The target is a carboxymuconolactone decarboxylase family protein from Paraburkholderia bannensis.

Target sequence: MQISRMDAGSALISSLYGSSYQDALERLGEIAPHFRDLIVEVIAGTVYTRAQLDQRSRELVAIASLATLGHALPQLKVHVAGALALGWTRSEIVEVLTQVAMHAGFPAARNAIMAAAEVFEAQQILDHKVPQ

Starting nanobody, numbered sequentially along the chain: EVQLVESGGGLVQPGGSLRLSCAASDYLSNLLVVGWYRQAPGKGREFVAAIMGKLITYYADSVKGRFTISRDNSKNTVYLQMNSLRAEDTAVYYCAARRRGGGSRLYWGQGTQVTVSS

The predicted pose of the binder on its target:
Amino acid sequence: MQISRMDAGSALISSLYGSSYQDALERLGEIAPHFRDLIVEVIAGTVYTRAQLDQRSRELVAIASLATLGHALPQLKVHVAGALALGWTRSEIVEVLTQVAMHAGFPAARNAIMAAAEVFEAQQILDHKVPQ
Amino acid sequence: EVQLVESGGGLVQPGGSLRLSCAASDYLSNLLVVGWYRQAPGKGREFVAAIMGKLITYYADSVKGRFTISRDNSKNTVYLQMNSLRAEDTAVYYCAARRRGGGSRLYWGQGTQVTVSS
């Protein structure tokens, strides 16, 4: 039985990012529903489901690509959070971003590392030892 | 200093819904992360959900698919939409936030009671 690209993309987004990215896509869809559908069907449902590269590796590619752009830091943070959920360590993510400087320049890499650090700091709220 | 005020708690039947609100005394853009914890009688405080910026949310496994966290920057308010409520969700729900650039300190609200019973 064949699953539509929309269904496959929605399932992938839910499994990697949970409801948070879905909520953001819903808000985007209020303005540009065709663009939301392209993200879900093409990027998530077609490209990211290909077996030639596993999901963990695809997150590093996304992180490096978005860091290189420099203007997509909100999207970079989503993929940093996803990489952590898939088991990449903070030091491994910083290493990827450090390597970005070699090809894309130090300002882009620095800004990306600082954006990742916000995700690392925010993730501490998930610890069960919360100060009162 | 950040003050957080929860509202929206109450009594609801199993399967019902509630929406909790957390109003912040600072702009949400100055907060790194805002989240919800809950504490049932005789139990420790447990994480429920958190939102960082507009795109990144975290959920405890026990609430995934039933609860949705969101934010409205124009109202400086974070919401927790709780659907398909169960007796196990009965607790005092606390809003918590970390200030951007403020170190590890969490600011806490006073809590709002949610009771799920027939």
């Amino acid at each position: 039985m064949q699953i539509s690209r929309m269904d496959a993309g929605s399932a992938l987004i839910s499994s990697l990012y949970g409801s948070s990215y879905q909520d953001a896509l819903e808000r985007l869809g209020e303005i540009a529903p065709h663009f939301r559908d392209l993200i879900v069907e093409v990027i998530a449902g077609t490209v990211y489901t290909r077996a030639q590269l596993d999901q963990r590796s695809r997150e590093l590619v996304a992180i490096a690509s978005l860091a290189t752009l420099g203007h997509a830091l909100p999207q970079l943070k989503v993929h940093v959070a996803g990489a952590l959920a898939l088991g990449w360590t903070r030091s491994e993510i910083v290493e990827v971003l450090t390597q970005v400087a070699m090809h894309a320049g130090f300002p882009a890499a620095r800004n990306a590392i600082m954006a990742a650090a916000e995700v690392f700091e925010a993730q501490q709220i998930l610890d069960h030892k919360v100060p009162q | 200093e950040v003050q957080l005020v929860e509202s929206g708690g109450g009594l609801v039947q199993p399967g019902g819904s509630l929406r909790l609100s957390c109003a912040a005394s600072d702009y949400l853009s100055n907060l790194l992360v805002v989240g919800w914890y809950r504490q049932a009688p005789g139990k420790g405080r447990e994480f429920v959900a958190a939102i960082m910026g507009k795109l990144i949310t975290y959920y405890a496994d026990s609430v995934k698919g039933r609860f949705t966290i969101s934010r409205d920057n124009s109202k400086n308010t974070v919401y927790l939409q709780m659907n398909s409520l169960r007796a196990e969700d009965t607790a005092v729900y606390y809003c918590a936030a970390r200030r951007r650039g403020g170190g590890s300190r969490l600011y806490w609200g006073q809590g709002t009671q949610v009771t799920v019973s027939s």

Nothing here is measured; every structure and every outcome is a computed prediction.

The first design changes the binder's Tyr59, a CDR2 residue hydrogen-bonded to target Ser19, to His. The variant's predicted binding parallels that of the starting design. His59 makes no lasting contact with the target, which suggests that the hydrogen bond contributes little. The starting sequence remains the best design so far.

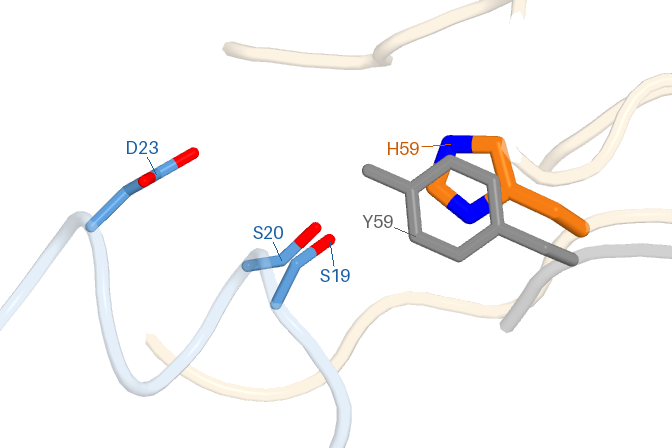
Tyr59 to His near target Ser19, Ser20 and Asp23, with the old side chain gray, the new one orange and target residues blue. Dashes in these pictures mark polar contacts in a single prediction; only those that persist from model to model count as bonds in the text.

The next design combines Leu32 to Gly and Val34 to Thr in CDR1 with Tyr59 to Ile. Leu32 lies against target Glu118, Glu121 and Ala122, Val34 grazes target Ile125, and Tyr59 bonds to target Ser19. The replacements render the binder less potent in the prediction and are dropped. No reliable binding position emerges. Removing the leucine side chain may uncover the target helix, although its effect is not isolated.

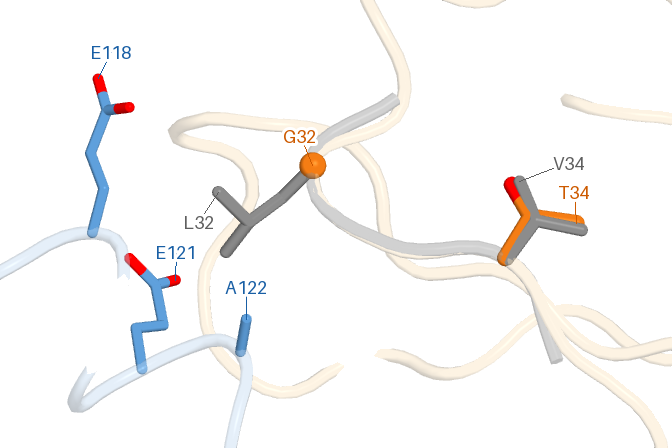
Leu32 to Gly and Val34 to Thr, overlaid on the earlier pose, with target Glu118, Glu121 and Ala122.

Val33 to Phe and Gly35 to Trp in CDR1 are tested with Met52 to Leu in CDR2. Val33 contacts target Ala122 and Ile125, Gly35 only brushes Ile125, and Met52 rests on target Glu118, Val119 and Ala122. According to the prediction, this variant binds worse than the best design so far, and it is discarded. Its placement is uncertain. The new aromatic rings may crowd the target helix, but any of the replacements could be responsible.

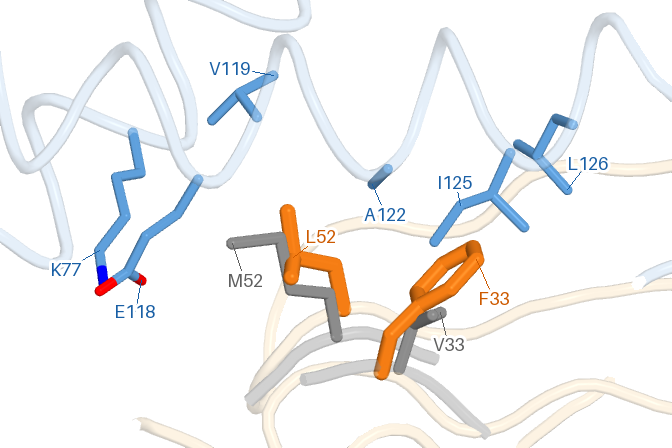
Met52 to Leu and Val33 to Phe, with target Glu118, Val119, Ala122 and Ile125.

Another design changes CDR2 with Ile51 to Asn, Lys54 to Glu and Thr57 to Ser. Ile51 has no consistent target contact, Lys54 makes a backbone hydrogen bond to target Arg27, and Thr57 touches and hydrogen-bonds to target Ser20. The variant gains predicted affinity and becomes the best design so far. Asn51 bonds to Ser20, Glu54 forms a salt bridge with Arg27, and Ser57 bonds to the backbone of target Ser19 and Ser20. Binder Leu55 and Ile69 also gain backbone hydrogen bonds, to target Tyr21 and Ser19 respectively. An acid facing arginine and small polar groups facing serines plausibly suit this patch, though no single replacement can be credited.

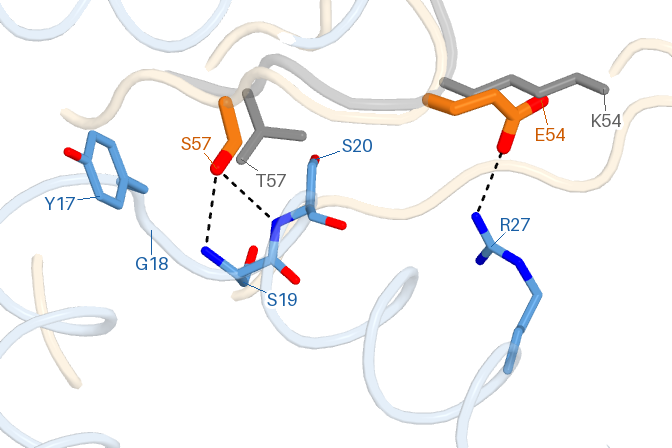
Thr57 to Ser and Lys54 to Glu, with target Ser19, Ser20 and Arg27.

On this new background, Arg100 in CDR3 is changed to Gln. The arginine forms a salt bridge with target Glu118 while sitting near the like charge of target Lys77. The variant's predicted binding falls far short of the best design so far, so Arg100 stays. The complex is no longer modelled reliably. Neutral glutamine removes both attraction and repulsion, and the salt bridge appears to matter more.

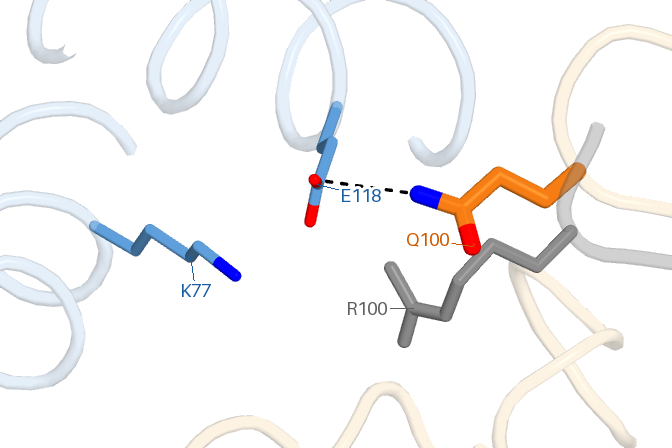
Arg100 to Gln, with target Lys77 and Glu118.

Leu55 to Thr alters a CDR2 residue that nestles against target Tyr21, Pro74 and Val78 and shares a backbone hydrogen bond with Tyr21. The replacement renders the binder much less potent in the prediction and is rejected. The new contacts cannot be established, but the shorter, more polar threonine probably fills this nonpolar site poorly.

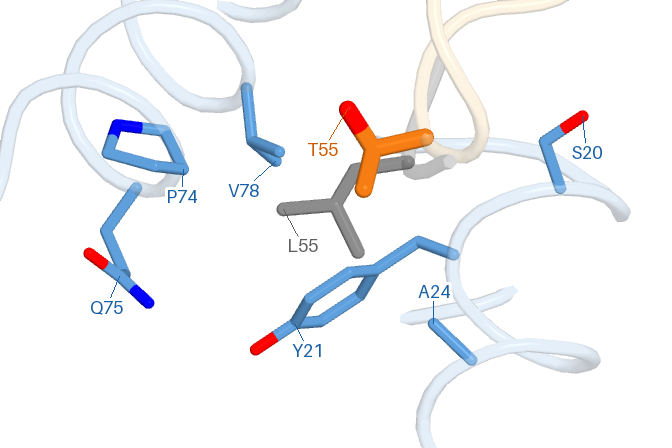
Leu55 to Thr, with target Tyr21, Pro74 and Val78.

The following design carries Met52 to Asp and Tyr58 to Thr in CDR2, and Ala96 to Phe in CDR3. Met52 covers target Glu118, Val119 and Ala122, Tyr58 meets target Gln123 and Leu126, and Ala96 lightly contacts target Ile125. According to the prediction, the variant binds far worse than the best design so far, and it is set aside. No dependable pose is found. An acid beside Glu118, a lost aromatic ring and added bulk near Ile125 are all possible causes.

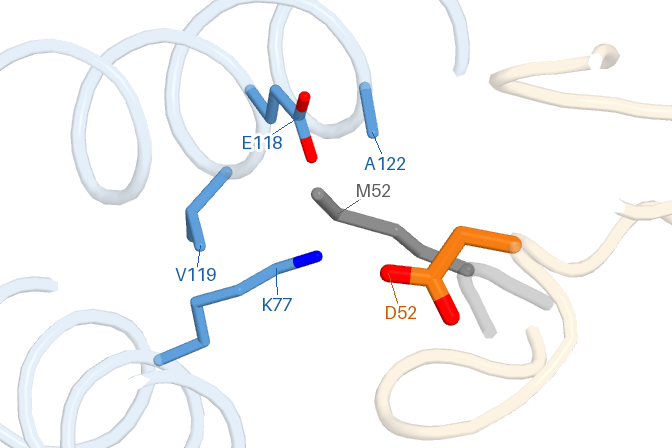
Met52 to Asp, with target Lys77, Glu118, Val119 and Ala122.

Leu32 to Phe and Asn51 to Glu are combined with Leu106 to Glu in CDR3. Leu32 lies along target Glu118, Glu121 and Ala122, Asn51 bonds to target Ser20, and Leu106 leans on target Ile125. The variant loses much of its predicted affinity and is not kept. Its binding position is unresolved. A charge against nonpolar Ile125 is likely to be costly, but the other replacements may also contribute.

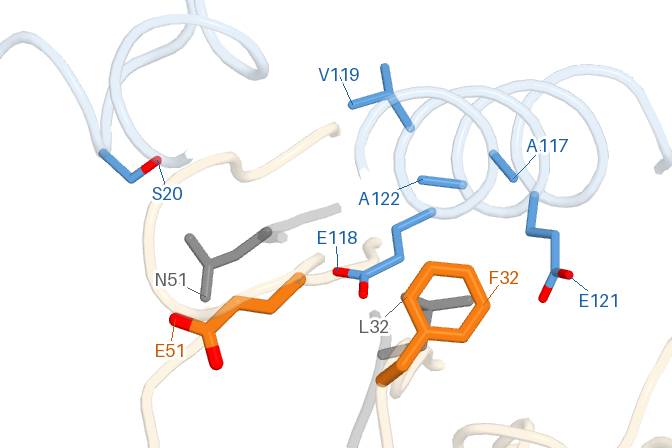
Leu32 to Phe and Asn51 to Glu, with target Ser20, Glu118, Glu121 and Ala122.

Met52 to Leu is next tested alone, at the site formed by target Glu118, Val119 and Ala122. In predicted binding the variant underperforms the best design so far, and Met52 is retained. The model cannot place this binder with confidence. Both residues are hydrophobic, so the site may favor the flexible, unbranched shape of methionine.

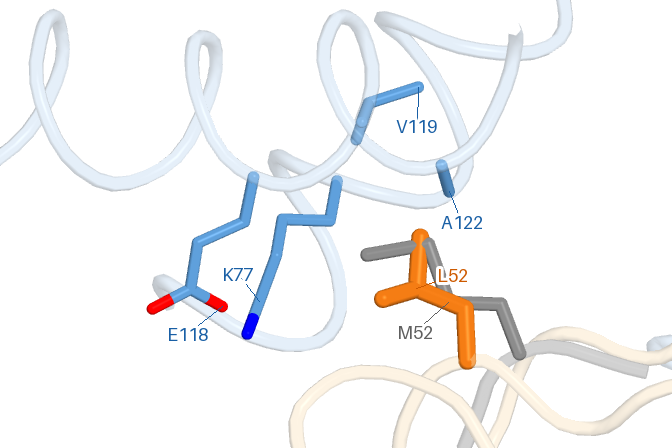
Met52 to Leu, with target Lys77, Glu118, Val119 and Ala122.

Tyr58 to Leu replaces the binder's ring against target Gln123 and Leu126 with an aliphatic group. The replacement renders the binder far less potent in the prediction and is dropped. No trustworthy pose results. Hydrophobicity alone seems insufficient here, perhaps because leucine lacks the reach and broad face of a ring.

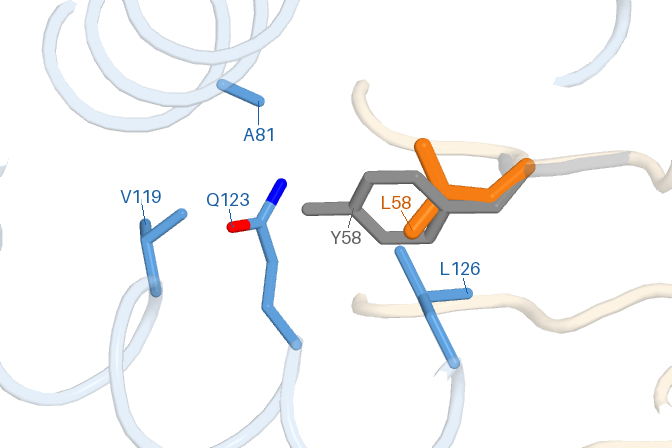
Tyr58 to Leu, overlaid on the earlier pose, with target Val119, Gln123 and Leu126.

A further design makes the adjacent replacements Leu55 to Val, Ile56 to Tyr and Ser57 to Ala. Leu55 contacts target Tyr21, Pro74 and Val78, Ile56 contacts target Lys77, Val78 and Ala81, and Ser57 bonds to the backbone of target Ser19 and Ser20. According to the prediction, the variant binds much worse than the best design so far, and it is discarded. Its interface is undefined. Altered nonpolar shapes and the loss of the serine hydroxyl could each disturb the fit of CDR2.

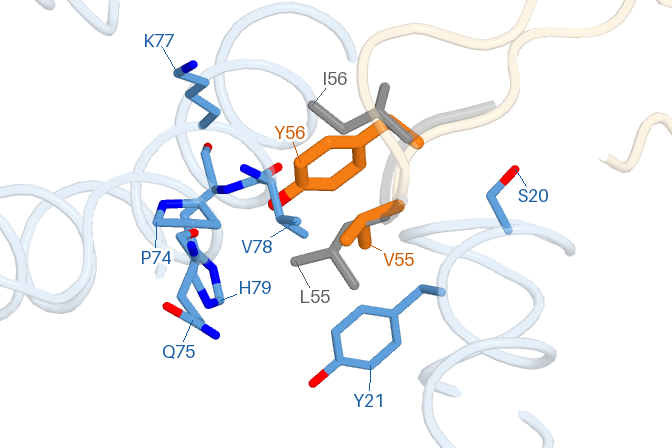
Ile56 to Tyr and Leu55 to Val, overlaid on the earlier pose, with target Tyr21, Pro74, Lys77 and Val78.

Ser57 to Asn places a larger polar group where the binder bonds to the backbone of target Ser19 and Ser20. The variant loses predicted affinity, and Ser57 stays. Asn57 touches Ser20 and makes a backbone hydrogen bond to it, and both Asn57 and binder Tyr59 bond to target Asp23. However, the Asn51 bond to Ser20, the Glu54 salt bridge with target Arg27 and the Leu55 backbone bond to target Tyr21 disappear. The amide apparently gains its contacts by shifting the loop at its neighbors' expense.

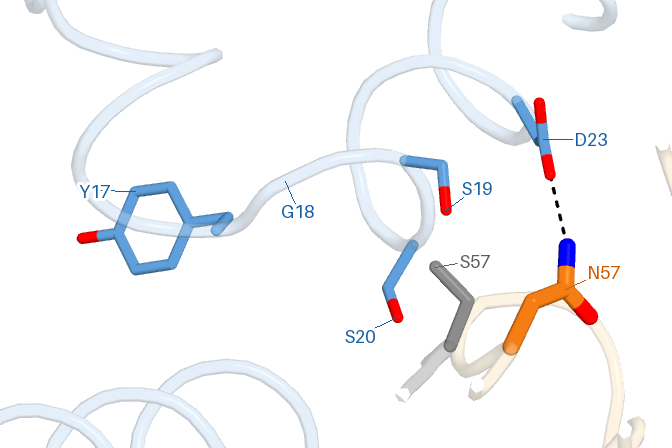
Ser57 to Asn, with target Ser19, Ser20 and Asp23.

Arg100 to Ala truncates the binder side chain that pairs with target Glu118 near Lys77. The variant's predicted binding lags far behind the best design so far, and the replacement is rejected. Again the pose is unreliable. Alanine and glutamine both lack the positive charge, which supports the importance of the salt bridge.

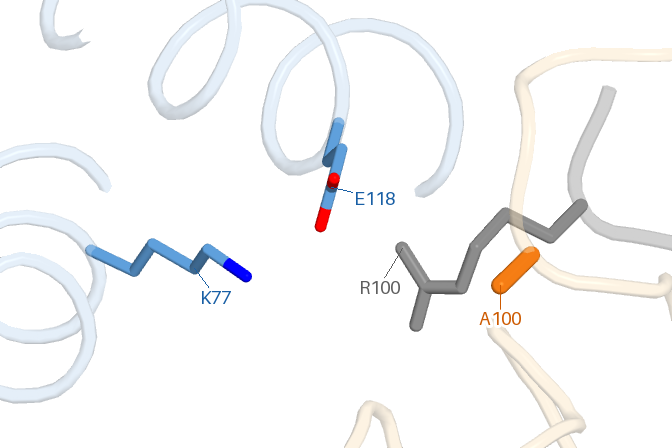
Arg100 to Ala, with target Lys77 and Glu118.

Ile56 to Ser changes the binder residue lying against target Lys77, Val78 and Ala81. The replacement renders the binder much less potent in the prediction and is not kept. No clear binding mode emerges. Small, polar serine probably leaves Val78, Ala81 and the hydrocarbon stem of Lys77 without a nonpolar partner.

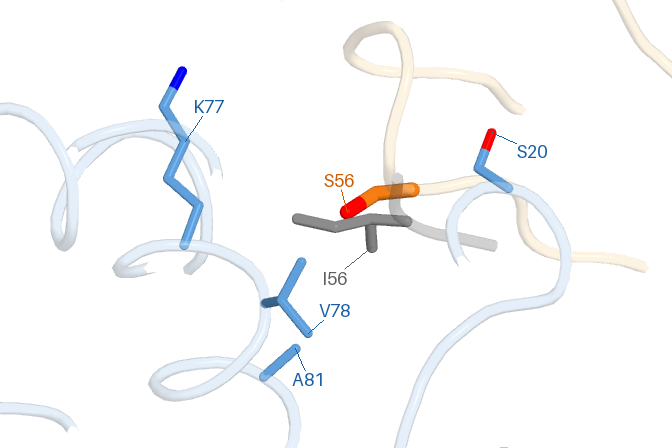
Ile56 to Ser, with target Lys77, Val78 and Ala81.

Tyr58 to Trp enlarges the binder's ring beside target Gln123 and Leu126. According to the prediction, the variant binds far better than the best design so far, and it takes that place. Trp58 lies against target Ala122 and Leu126. Elsewhere, binder Arg45 reaches target Val130, and binder Leu106 and Trp108 reach target His128. The broad indole likely covers the nonpolar face of the helix more fully, consistent with the loss seen with the smaller leucine.

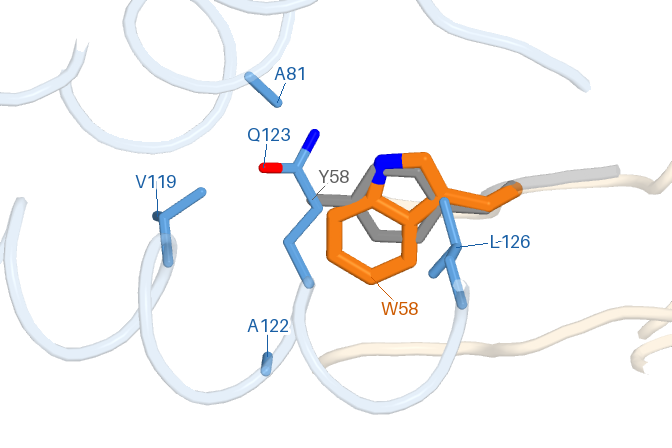
Tyr58 to Trp, with target Ala122, Gln123 and Leu126.

With Trp58 in place, Gly35 to Val adds a side chain where the binder only skims target Ile125. The variant roughly keeps its predicted affinity, and the replacement is not carried forward. Val35 and binder Ala50 contact target Leu126, while binder Arg98 gains a salt bridge with target Glu121 and a contact with Ile125. Binder Val33 and Tyr37 lose their packing against Ile125, and Leu32 leaves target Ala122. The gains and losses seem to cancel.

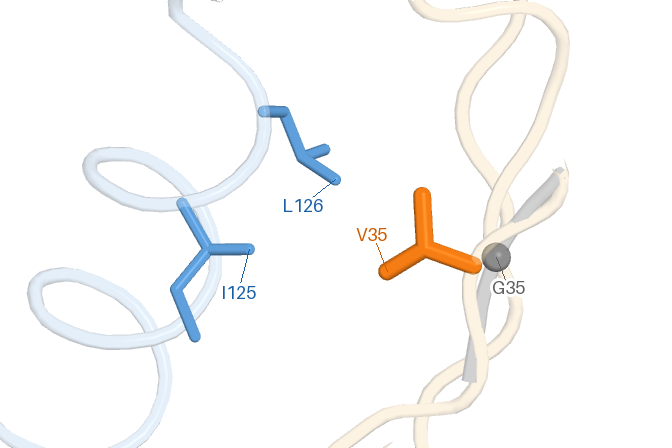
Gly35 to Val, with target Ile125 and Leu126.

Another design combines Leu32 to Val, Gly35 to Leu and Ala96 to Met. Leu32 contacts target Glu118, Glu121 and Ala122, whereas Gly35 and Ala96 sit at the fringe of target Ile125. The variant's predicted binding parallels the best design so far, which stays unchanged. Val32 retains only Glu118, Leu35 presses against Ile125, and Met96 remains peripheral. Binder Val33 and Tyr37 lose their contacts with Ile125, including the Tyr37 hydrogen bond, so Leu35 may simply substitute for existing packing.

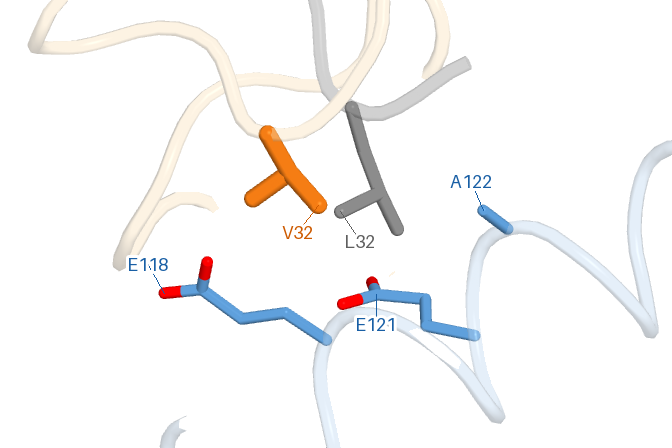
Leu32 to Val, with target Glu118, Glu121 and Ala122.

Tyr59 to His is tested again, now in the binder carrying Asn51, Glu54, Ser57 and Trp58, where the tyrosine touches and hydrogen-bonds to target Ser19. The replacement renders the binder more potent in the prediction and is kept. His59 only grazes Ser19, so the contacts do not explain the gain. Because the same replacement is neutral in the starting design, its effect appears to depend on the surrounding residues.

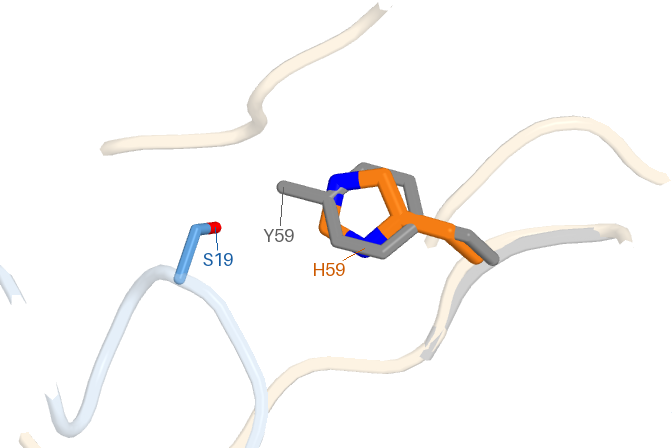
Tyr59 to His, with target Ser19.

The best design overall carries Ile51 to Asn, Lys54 to Glu, Thr57 to Ser, Tyr58 to Trp and Tyr59 to His, all in CDR2. It is predicted to bind far better than the starting design, and its interface is modelled with moderate confidence.

Final sequence: EVQLVESGGGLVQPGGSLRLSCAASDYLSNLLVVGWYRQAPGKGREFVAANMGELISWHADSVKGRFTISRDNSKNTVYLQMNSLRAEDTAVYYCAARRRGGGSRLYWGQGTQVTVSS

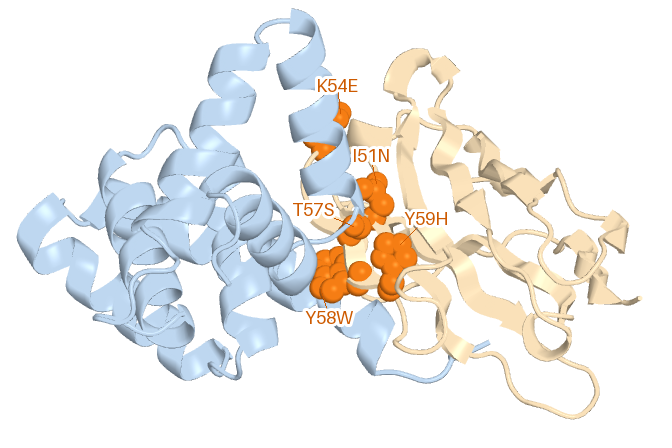
The final complex, with the target pale blue, the binder pale orange and side chains that differ from the start as orange spheres.

The predictions favor a binder that covers the target helix from Glu118 to Leu126 with well-fitted nonpolar side chains. A large aromatic residue at binder position 58, tryptophan above all, suits target Ala122 and Leu126, while flexible Met52 suits target Val119 and its neighbors. Binder Val33, Tyr37 and Leu106 surround target Ile125, and extra bulk at position 35 brings no clear benefit. The target patch around Pro74 and Val78 favors full-sized aliphatic residues, Leu55 and Ile56.

At the polar sites, the predictions favor binder Arg100 opposite target Glu118. They also favor, as a set, Glu54 opposite target Arg27, with Asn51 and the small Ser57 by target Ser19 and Ser20. His59 helps only in the later background. The changes to avoid are neutralizing position 100, putting smaller polar residues at 55 or 56, substituting leucine at 52 or 58, and enlarging 57 to asparagine, whose new hydrogen bonds come at the cost of existing ones.